The target is nuclear transport factor 2 from Agaricus bisporus.

Target sequence: MDLAAQFTQFYYPTFAANRAGLAALYRDDSKLTWEGGQVVGQAAIVEKLTTLPFQKVEHKVLTTDMQPMENNNLIIVVTGLLVVDDSQNPLQFSQAFVLKQVEQSFYVQNDVFRLNYGS

Starting nanobody, numbered sequentially along the chain: QVQLQQSGGGLVQAGGSLRLSCAASGRNFAILGAGWFRQAPGKEREFVGGIEWFTNATTYADSVRGRFTISRDDAKATVYLQMNSLKPEDTAVYYCATAIYDYDDPSGEVKLIWGQGTQVTVSS

In silico complex, binder last:
Amino acid sequence: MDLAAQFTQFYYPTFAANRAGLAALYRDDSKLTWEGGQVVGQAAIVEKLTTLPFQKVEHKVLTTDMQPMENNNLIIVVTGLLVVDDSQNPLQFSQAFVLKQVEQSFYVQNDVFRLNYGS
Amino acid sequence: QVQLQQSGGGLVQAGGSLRLSCAASGRNFAILGAGWFRQAPGKEREFVGGIEWFTNATTYADSVRGRFTISRDDAKATVYLQMNSLKPEDTAVYYCATAIYDYDDPSGEVKLIWGQGTQVTVSS
Repeated sequence: MDLAAQFTQFYYPTFAANRAGLAALYRDDSKLTWEGGQVVGQAAIVEKLTTLPFQKVEHKVLTTDMQPMENNNLIIVVTGLLVVDDSQNPLQFSQAFVLKQVEQSFYVQNDVFRLNYGS
Repeated sequence: QVQLQQSGGGLVQAGGSLRLSCAASGRNFAILGAGWFRQAPGKEREFVGGIEWFTNATTYADSVRGRFTISRDDAKATVYLQMNSLKPEDTAVYYCATAIYDYDDPSGEVKLIWGQGTQVTVSS
């Protein structure tokens, strides 16, 4: 199993089951852009994710790409389907993560999420 | 190549404590998780506990929960197993296993690397 698969197989089930559990992935310099809205820092990101307007969510990952970057950072790009509150109309999404390496560990330094409305 | 070096085993009286260490060394790698396993004579290797690196979440086998603690030191690329309230039943060779991502491997594969083992003997 590659690193991108391990990351997404941890991230998305945690998002579905307990979004507050993602807090440890983000730090003070982390940035999230959610549908064009930008927040900075662990606390603001966790607040944004936990206040999204749905009770139940599932990500069905369709594609995952990963590239190494400078300073041993990694970019991961995910496309897939988002099912909100058991809707019969899944939404297409794209999400990009930049994982920053710190002392043989990673955190999410950048996180960009977009719903793909036929664009 | 990433190598694991274990240390900290030995002989201890029942009720005592030991701390095992498992240090990773090498070039251009990251750690995604680590686990401790043990094997008593004539028995199969069994899971003792593990730590997931993304969130620092730990899990433990029922037989050691409350007595053993896993921790890490990222600067030293080292994982520890603190063993307290040791019992004769804890006597075994303890192995660490570490999930390693090698930046020089373009496949992105995460590999499980095993330490050499260290003997822990708990006398009654």

All structures and effects below are unverified predictions from a structural model, not measurements.

The first variant combines T55V, E109K and K111P, which together are predicted to be inconsequential for binding. The binder's V55 rests against the target's F10, A24 and L25, as threonine does. Position 109 only grazes the target with either charge, and 111 makes no lasting contact. The starting design remains the running best.

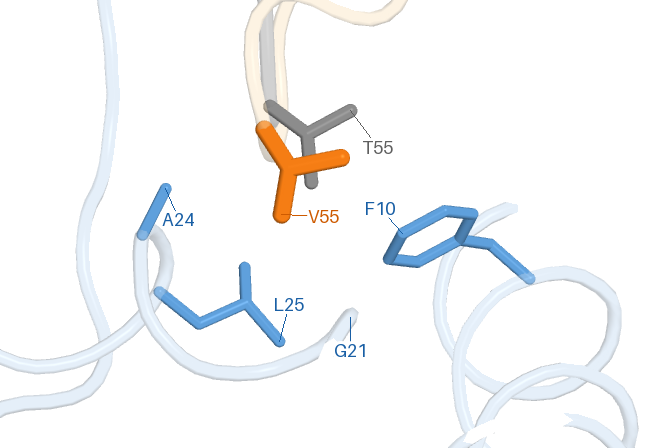
T55V beside target F10, G21, A24 and L25, with the old side chain gray, the new one orange and target residues blue. These views use one predicted model apiece and draw its polar contacts as dashes; a bond that most other predictions lack is treated as absent in the text.

A99K likely makes the binder neither tighter nor looser than the running best. Alanine at this CDR3 position has no stable contact, and the longer lysine only brushes the target's Q6. It is not kept.

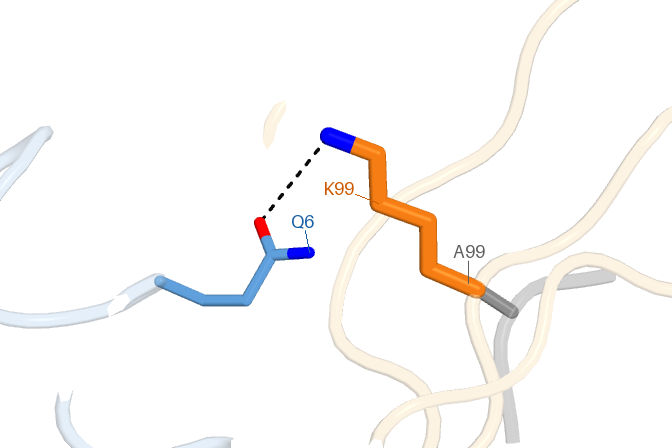
A99K near target Q6.

Y101W would, on this prediction, make binding much weaker. The binder's Y101 in CDR3 lies against a hydrophobic patch formed by the target's L3, M66 and L74. With tryptophan the model finds no reliable binding arrangement, perhaps because the double ring is too bulky there.

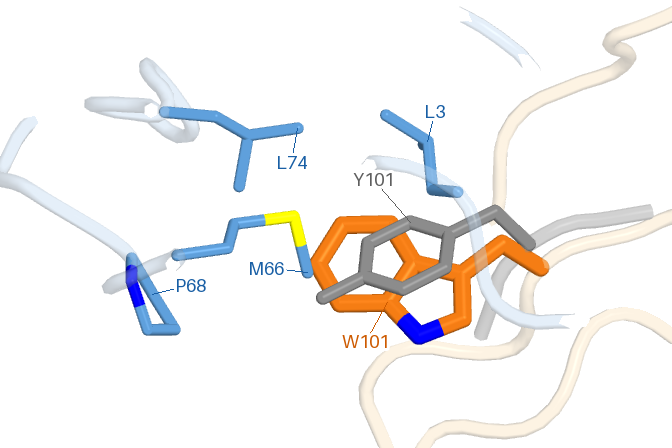
Y101W laid onto the earlier design's pose, with target L3, M66, P68 and L74.

W53V with S107H and E109Y is a predicted setback, and the complex becomes uncertain. Of the three original residues, only W53 in CDR2 makes a real contact, against the target's S105. Losing that large ring could be the cause, but the substitutions are not tested separately.

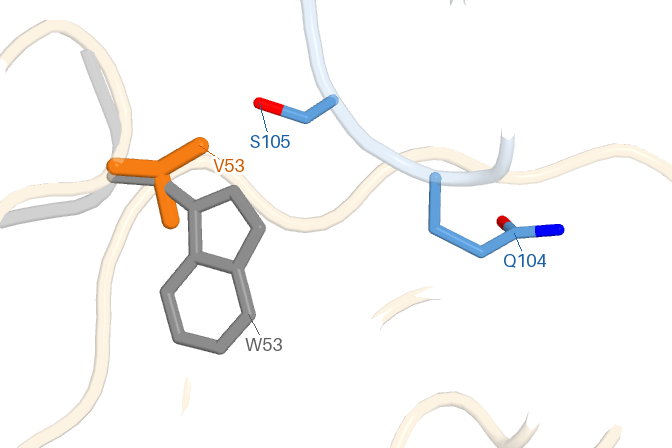
W53V with target Q104 and S105.

When F29Y, F54W and Y101M are introduced, the modelled complex is far weaker, with no dependable placement of the binder. All three alter contacting residues: F29 sits against the target's Q104, F54 against its F7, F10 and L25, and Y101 against the L3 patch. Blame cannot be assigned to any one.

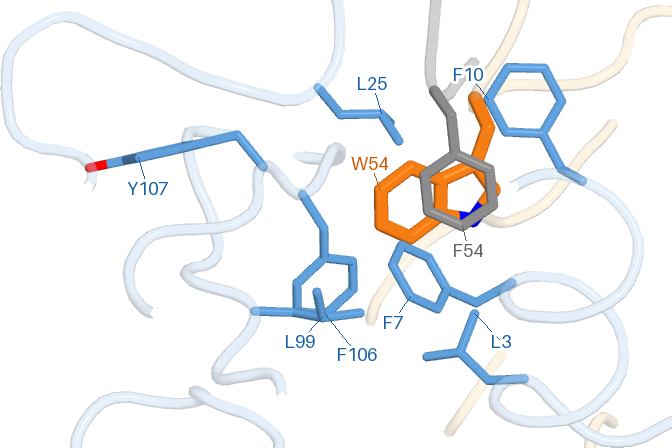
F54W among target F7, F10, L25 and F106.

With Y103H, predicted engagement of the target intensifies greatly. The CDR3 tyrosine touches the target's N72, L74, Q101 and F106 and hydrogen bonds to the N72 backbone. Histidine gives up that bond and L74, keeps N72 and F106, and hydrogen bonds to Q101. A smaller polar ring may fit this partly polar site better. This becomes the running best.

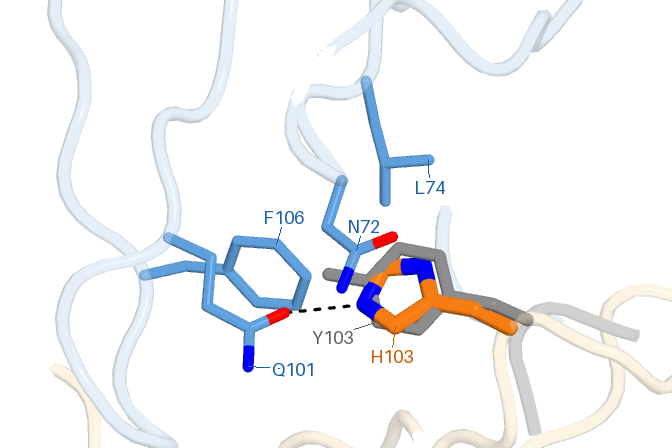
Y103H with target N72, L74, Q101 and F106.

The combination of I31L, F54W and Y101N is predicted to be very harmful, and no convincing complex emerges. It alters the CDR1 contact with the target's Q104, enlarges the ring beside its F7 and F10, and puts a small polar amide where tyrosine covers hydrophobic residues. Any of these could contribute.

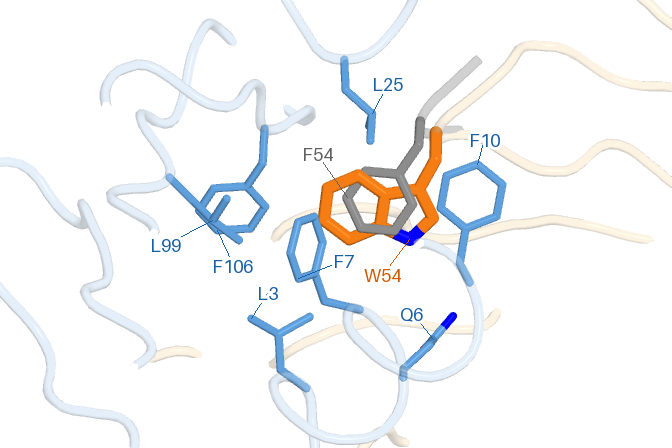
F54W with target L3, F7, F10, L25 and F106.

I31L alone likely makes a much looser binder. The backbone hydrogen bond to the target's Q104 survives, but isoleucine's side-chain contact with that residue does not. The hydrogen bond to target S105 also passes from the binder's R72 to its D74. Since leucine is just as hydrophobic, isoleucine's beta-branched shape probably matters.

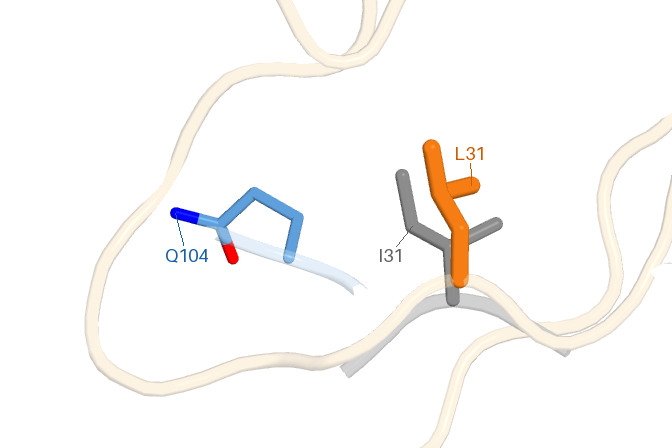
I31L beside target Q104.

E52N would make binding stronger, according to the model. Glutamate at this CDR2 position presses against the target's F10, whereas asparagine hardly reaches it. Meanwhile the binder's F54 gains contact with target F106, and its T55 with target L25. Removing a charge beside an aromatic surface may let the loop settle better. E52N joins the running best.

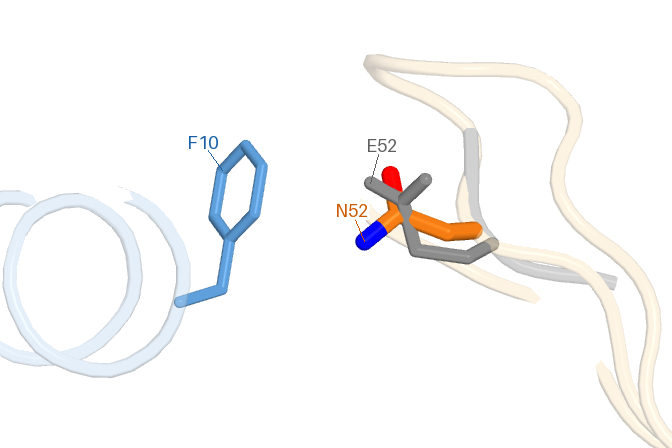
E52N next to target F10.

T55V by itself is a neutral change in the prediction. Swapping the hydroxyl for a methyl preserves the contacts with the target's F10, A24 and L25, so the site seems to accept either small branched residue. The binder's L32 also reaches target Q6, without evident benefit, and threonine stays.

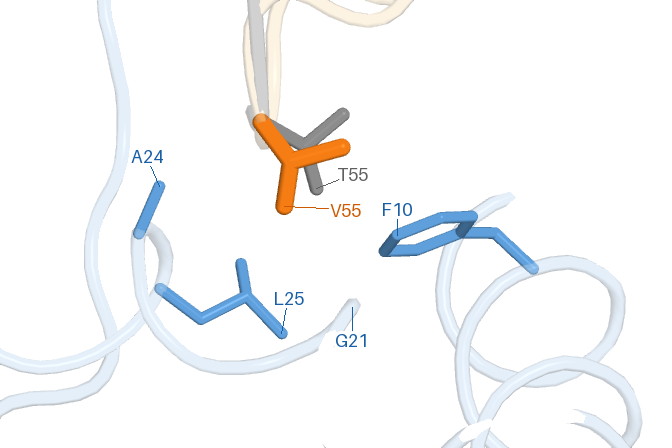
T55V against target F10, G21, A24 and L25.

When T55V, A99K and E109K go in together, the computed complex is about as tight as before. K99 now hydrogen bonds to the target's Q6, V55 keeps the same partners, and K109 stays peripheral. The binder's L32 and N52 gain contacts too, but added contacts do not guarantee a better design. The running best is unchanged.

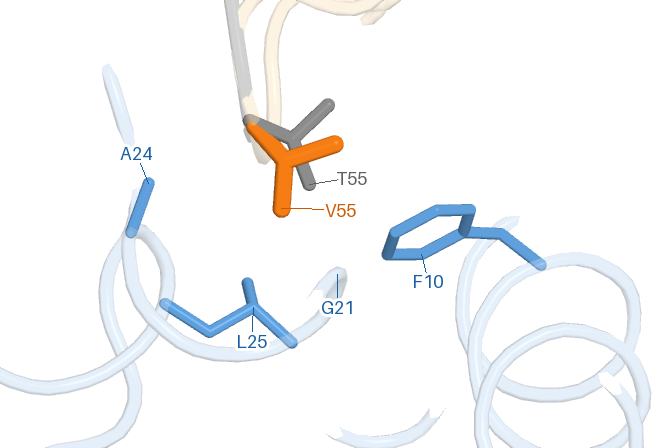
T55V with target F10, G21, A24 and L25.

With N28D, F29L and F54D, predicted engagement wanes sharply and the binder cannot be placed with confidence. The originals supply a hydrogen bond to the target's N72, contact with its Q104, and a ring against its F7, L25 and F106. Burying aspartate among those hydrophobic residues should be costly, though this variant cannot isolate that effect.

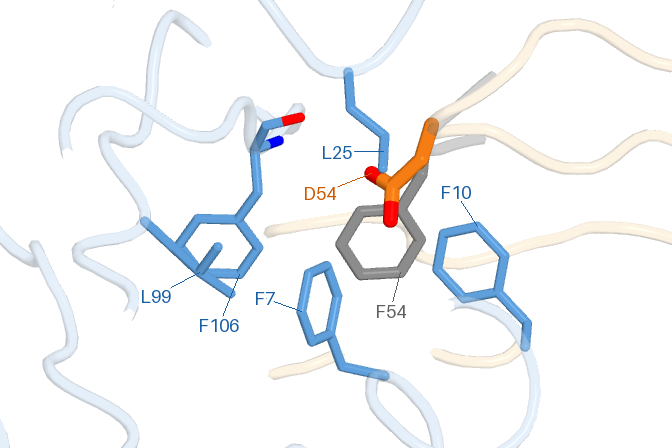
F54D laid onto the earlier design's pose, with target F7, F10, L25 and F106.

Together, T55V, N56G and E109K are predicted to benefit binding. V55 keeps threonine's partners, 109 still only skims the target's M1 and D2, and neither residue at 56 holds a contact. Elsewhere, the binder's L32, N52 and D74 gain interactions while its F54 and R72 lose some. Glycine might ease the CDR2 turn, but N56G is never tested alone and the contacts give no clear explanation. All three enter the running best.

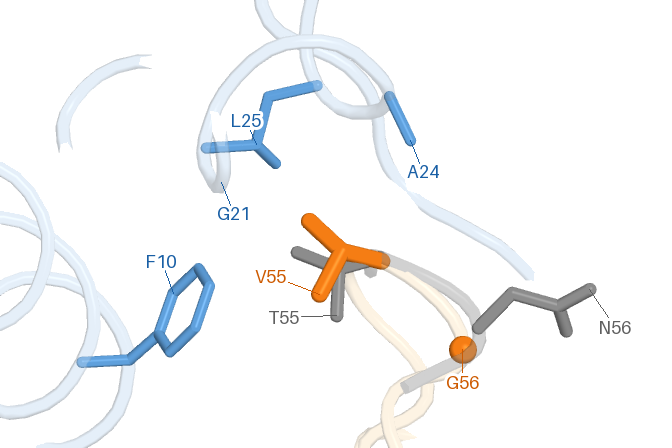
T55V and N56G near target F10, G21, A24 and L25.

F54P likely gives a looser binder than the running best. Phenylalanine nestles among the target's F7, F10 and L25, while proline only grazes A24, L25, S105 and F106. The binder's L32 also loses target F106. Proline presumably leaves this hydrophobic hollow underfilled.

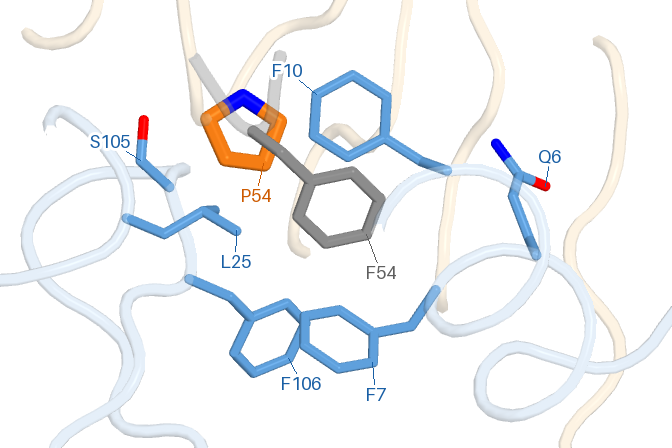
F54P with target F7, F10, L25, S105 and F106.

On this prediction, I31D would weaken binding greatly. Like leucine, aspartate retains the backbone bond to the target's Q104 but loses the side-chain contact. The binder's W53 also shifts from target S105 to F106, and its L32 leaves target Q6. Isoleucine may help position both CDR1 and CDR2.

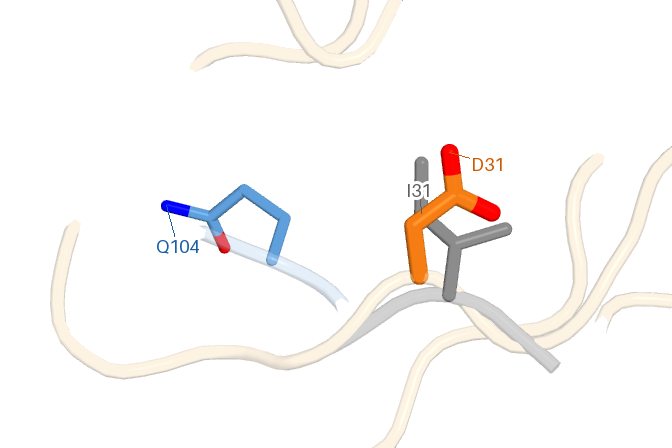
I31D beside target Q104.

L32Y comes out as a large predicted setback. The CDR1 leucine fits between the target's L3, Q6 and F106. Tyrosine keeps the first two and adds a hydrogen bond to Q6, but loses F106. A compact aliphatic side chain seems to suit this space better than a long, rigid ring.

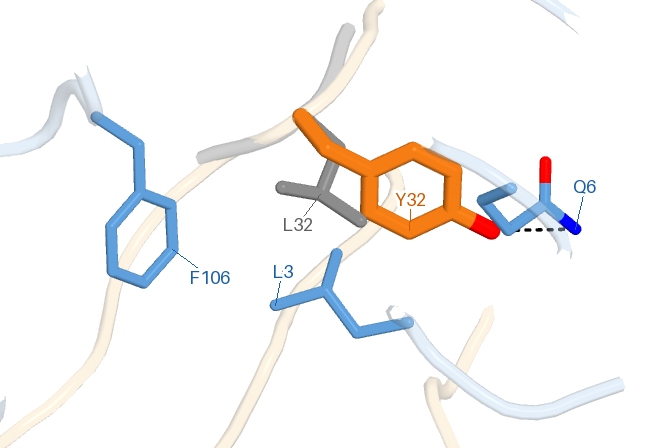
L32Y among target L3, Q6 and F106.

When F54S is introduced, the modelled complex is much weaker. Serine hydrogen bonds to the backbone of the target's F106 but abandons its F7, F10 and L25. As with proline, the likely cost is lost hydrophobic burial, which the new bond does not repay.

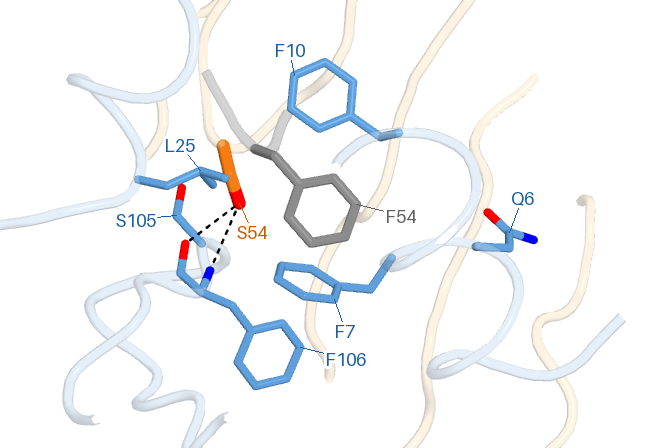
F54S with target F7, F10, L25 and F106.

With H103Y, which restores the original tyrosine, predicted engagement wanes. Tyrosine hydrogen bonds to both the target's Q101 and its N72 backbone, yet lacks histidine's contact with F106, and the binder's Y101 loses target L74. Histidine's advantage therefore probably lies in its fit more than in the bond to Q101. Histidine stays.

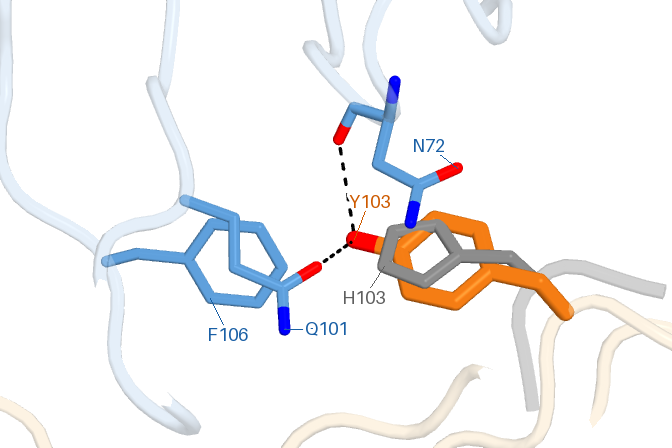
H103Y with target N72, Q101 and F106.

The best design overall carries E52N, T55V, N56G, Y103H and E109K. It is predicted to bind far better than the start, with a confidently modelled interface.

Final sequence: QVQLQQSGGGLVQAGGSLRLSCAASGRNFAILGAGWFRQAPGKEREFVGGINWFVGATTYADSVRGRFTISRDDAKATVYLQMNSLKPEDTAVYYCATAIYDHDDPSGKVKLIWGQGTQVTVSS

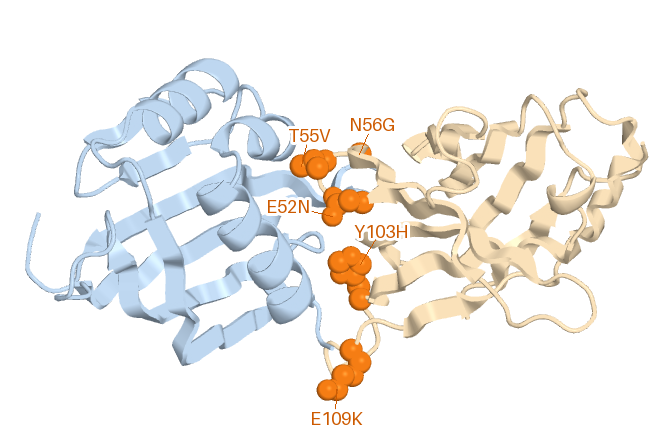
The final complex, with the target pale blue, the binder pale orange and side chains that differ from the start as orange spheres.

The predictions favor a binder that covers this target's hydrophobic surfaces with closely fitting side chains. That means phenylalanine at binder position 54 for the target's F7, F10 and L25, tyrosine at 101 for its L3, M66 and L74, and leucine at 32 between its L3, Q6 and F106. Isoleucine is preferred at 31, beside target Q104, and histidine at 103, beside target N72, Q101 and F106.

Near target F10, the model prefers neutral asparagine to glutamate at binder position 52 and accepts threonine or valine at 55. W53 and G56 are worth keeping, though the evidence for each comes only from combined substitutions. Backbone hydrogen bonds from the binder's F29, I31, G108 and V110 complete the interface, while its positions 99 and 109 appear tolerant of lysine.

The predictions argue against larger rings at binder positions 32, 101 and 103, small residues at 54, and even a conservative swap at 31. Above all, they disfavor trading a well-fitted hydrophobic contact for an extra hydrogen bond.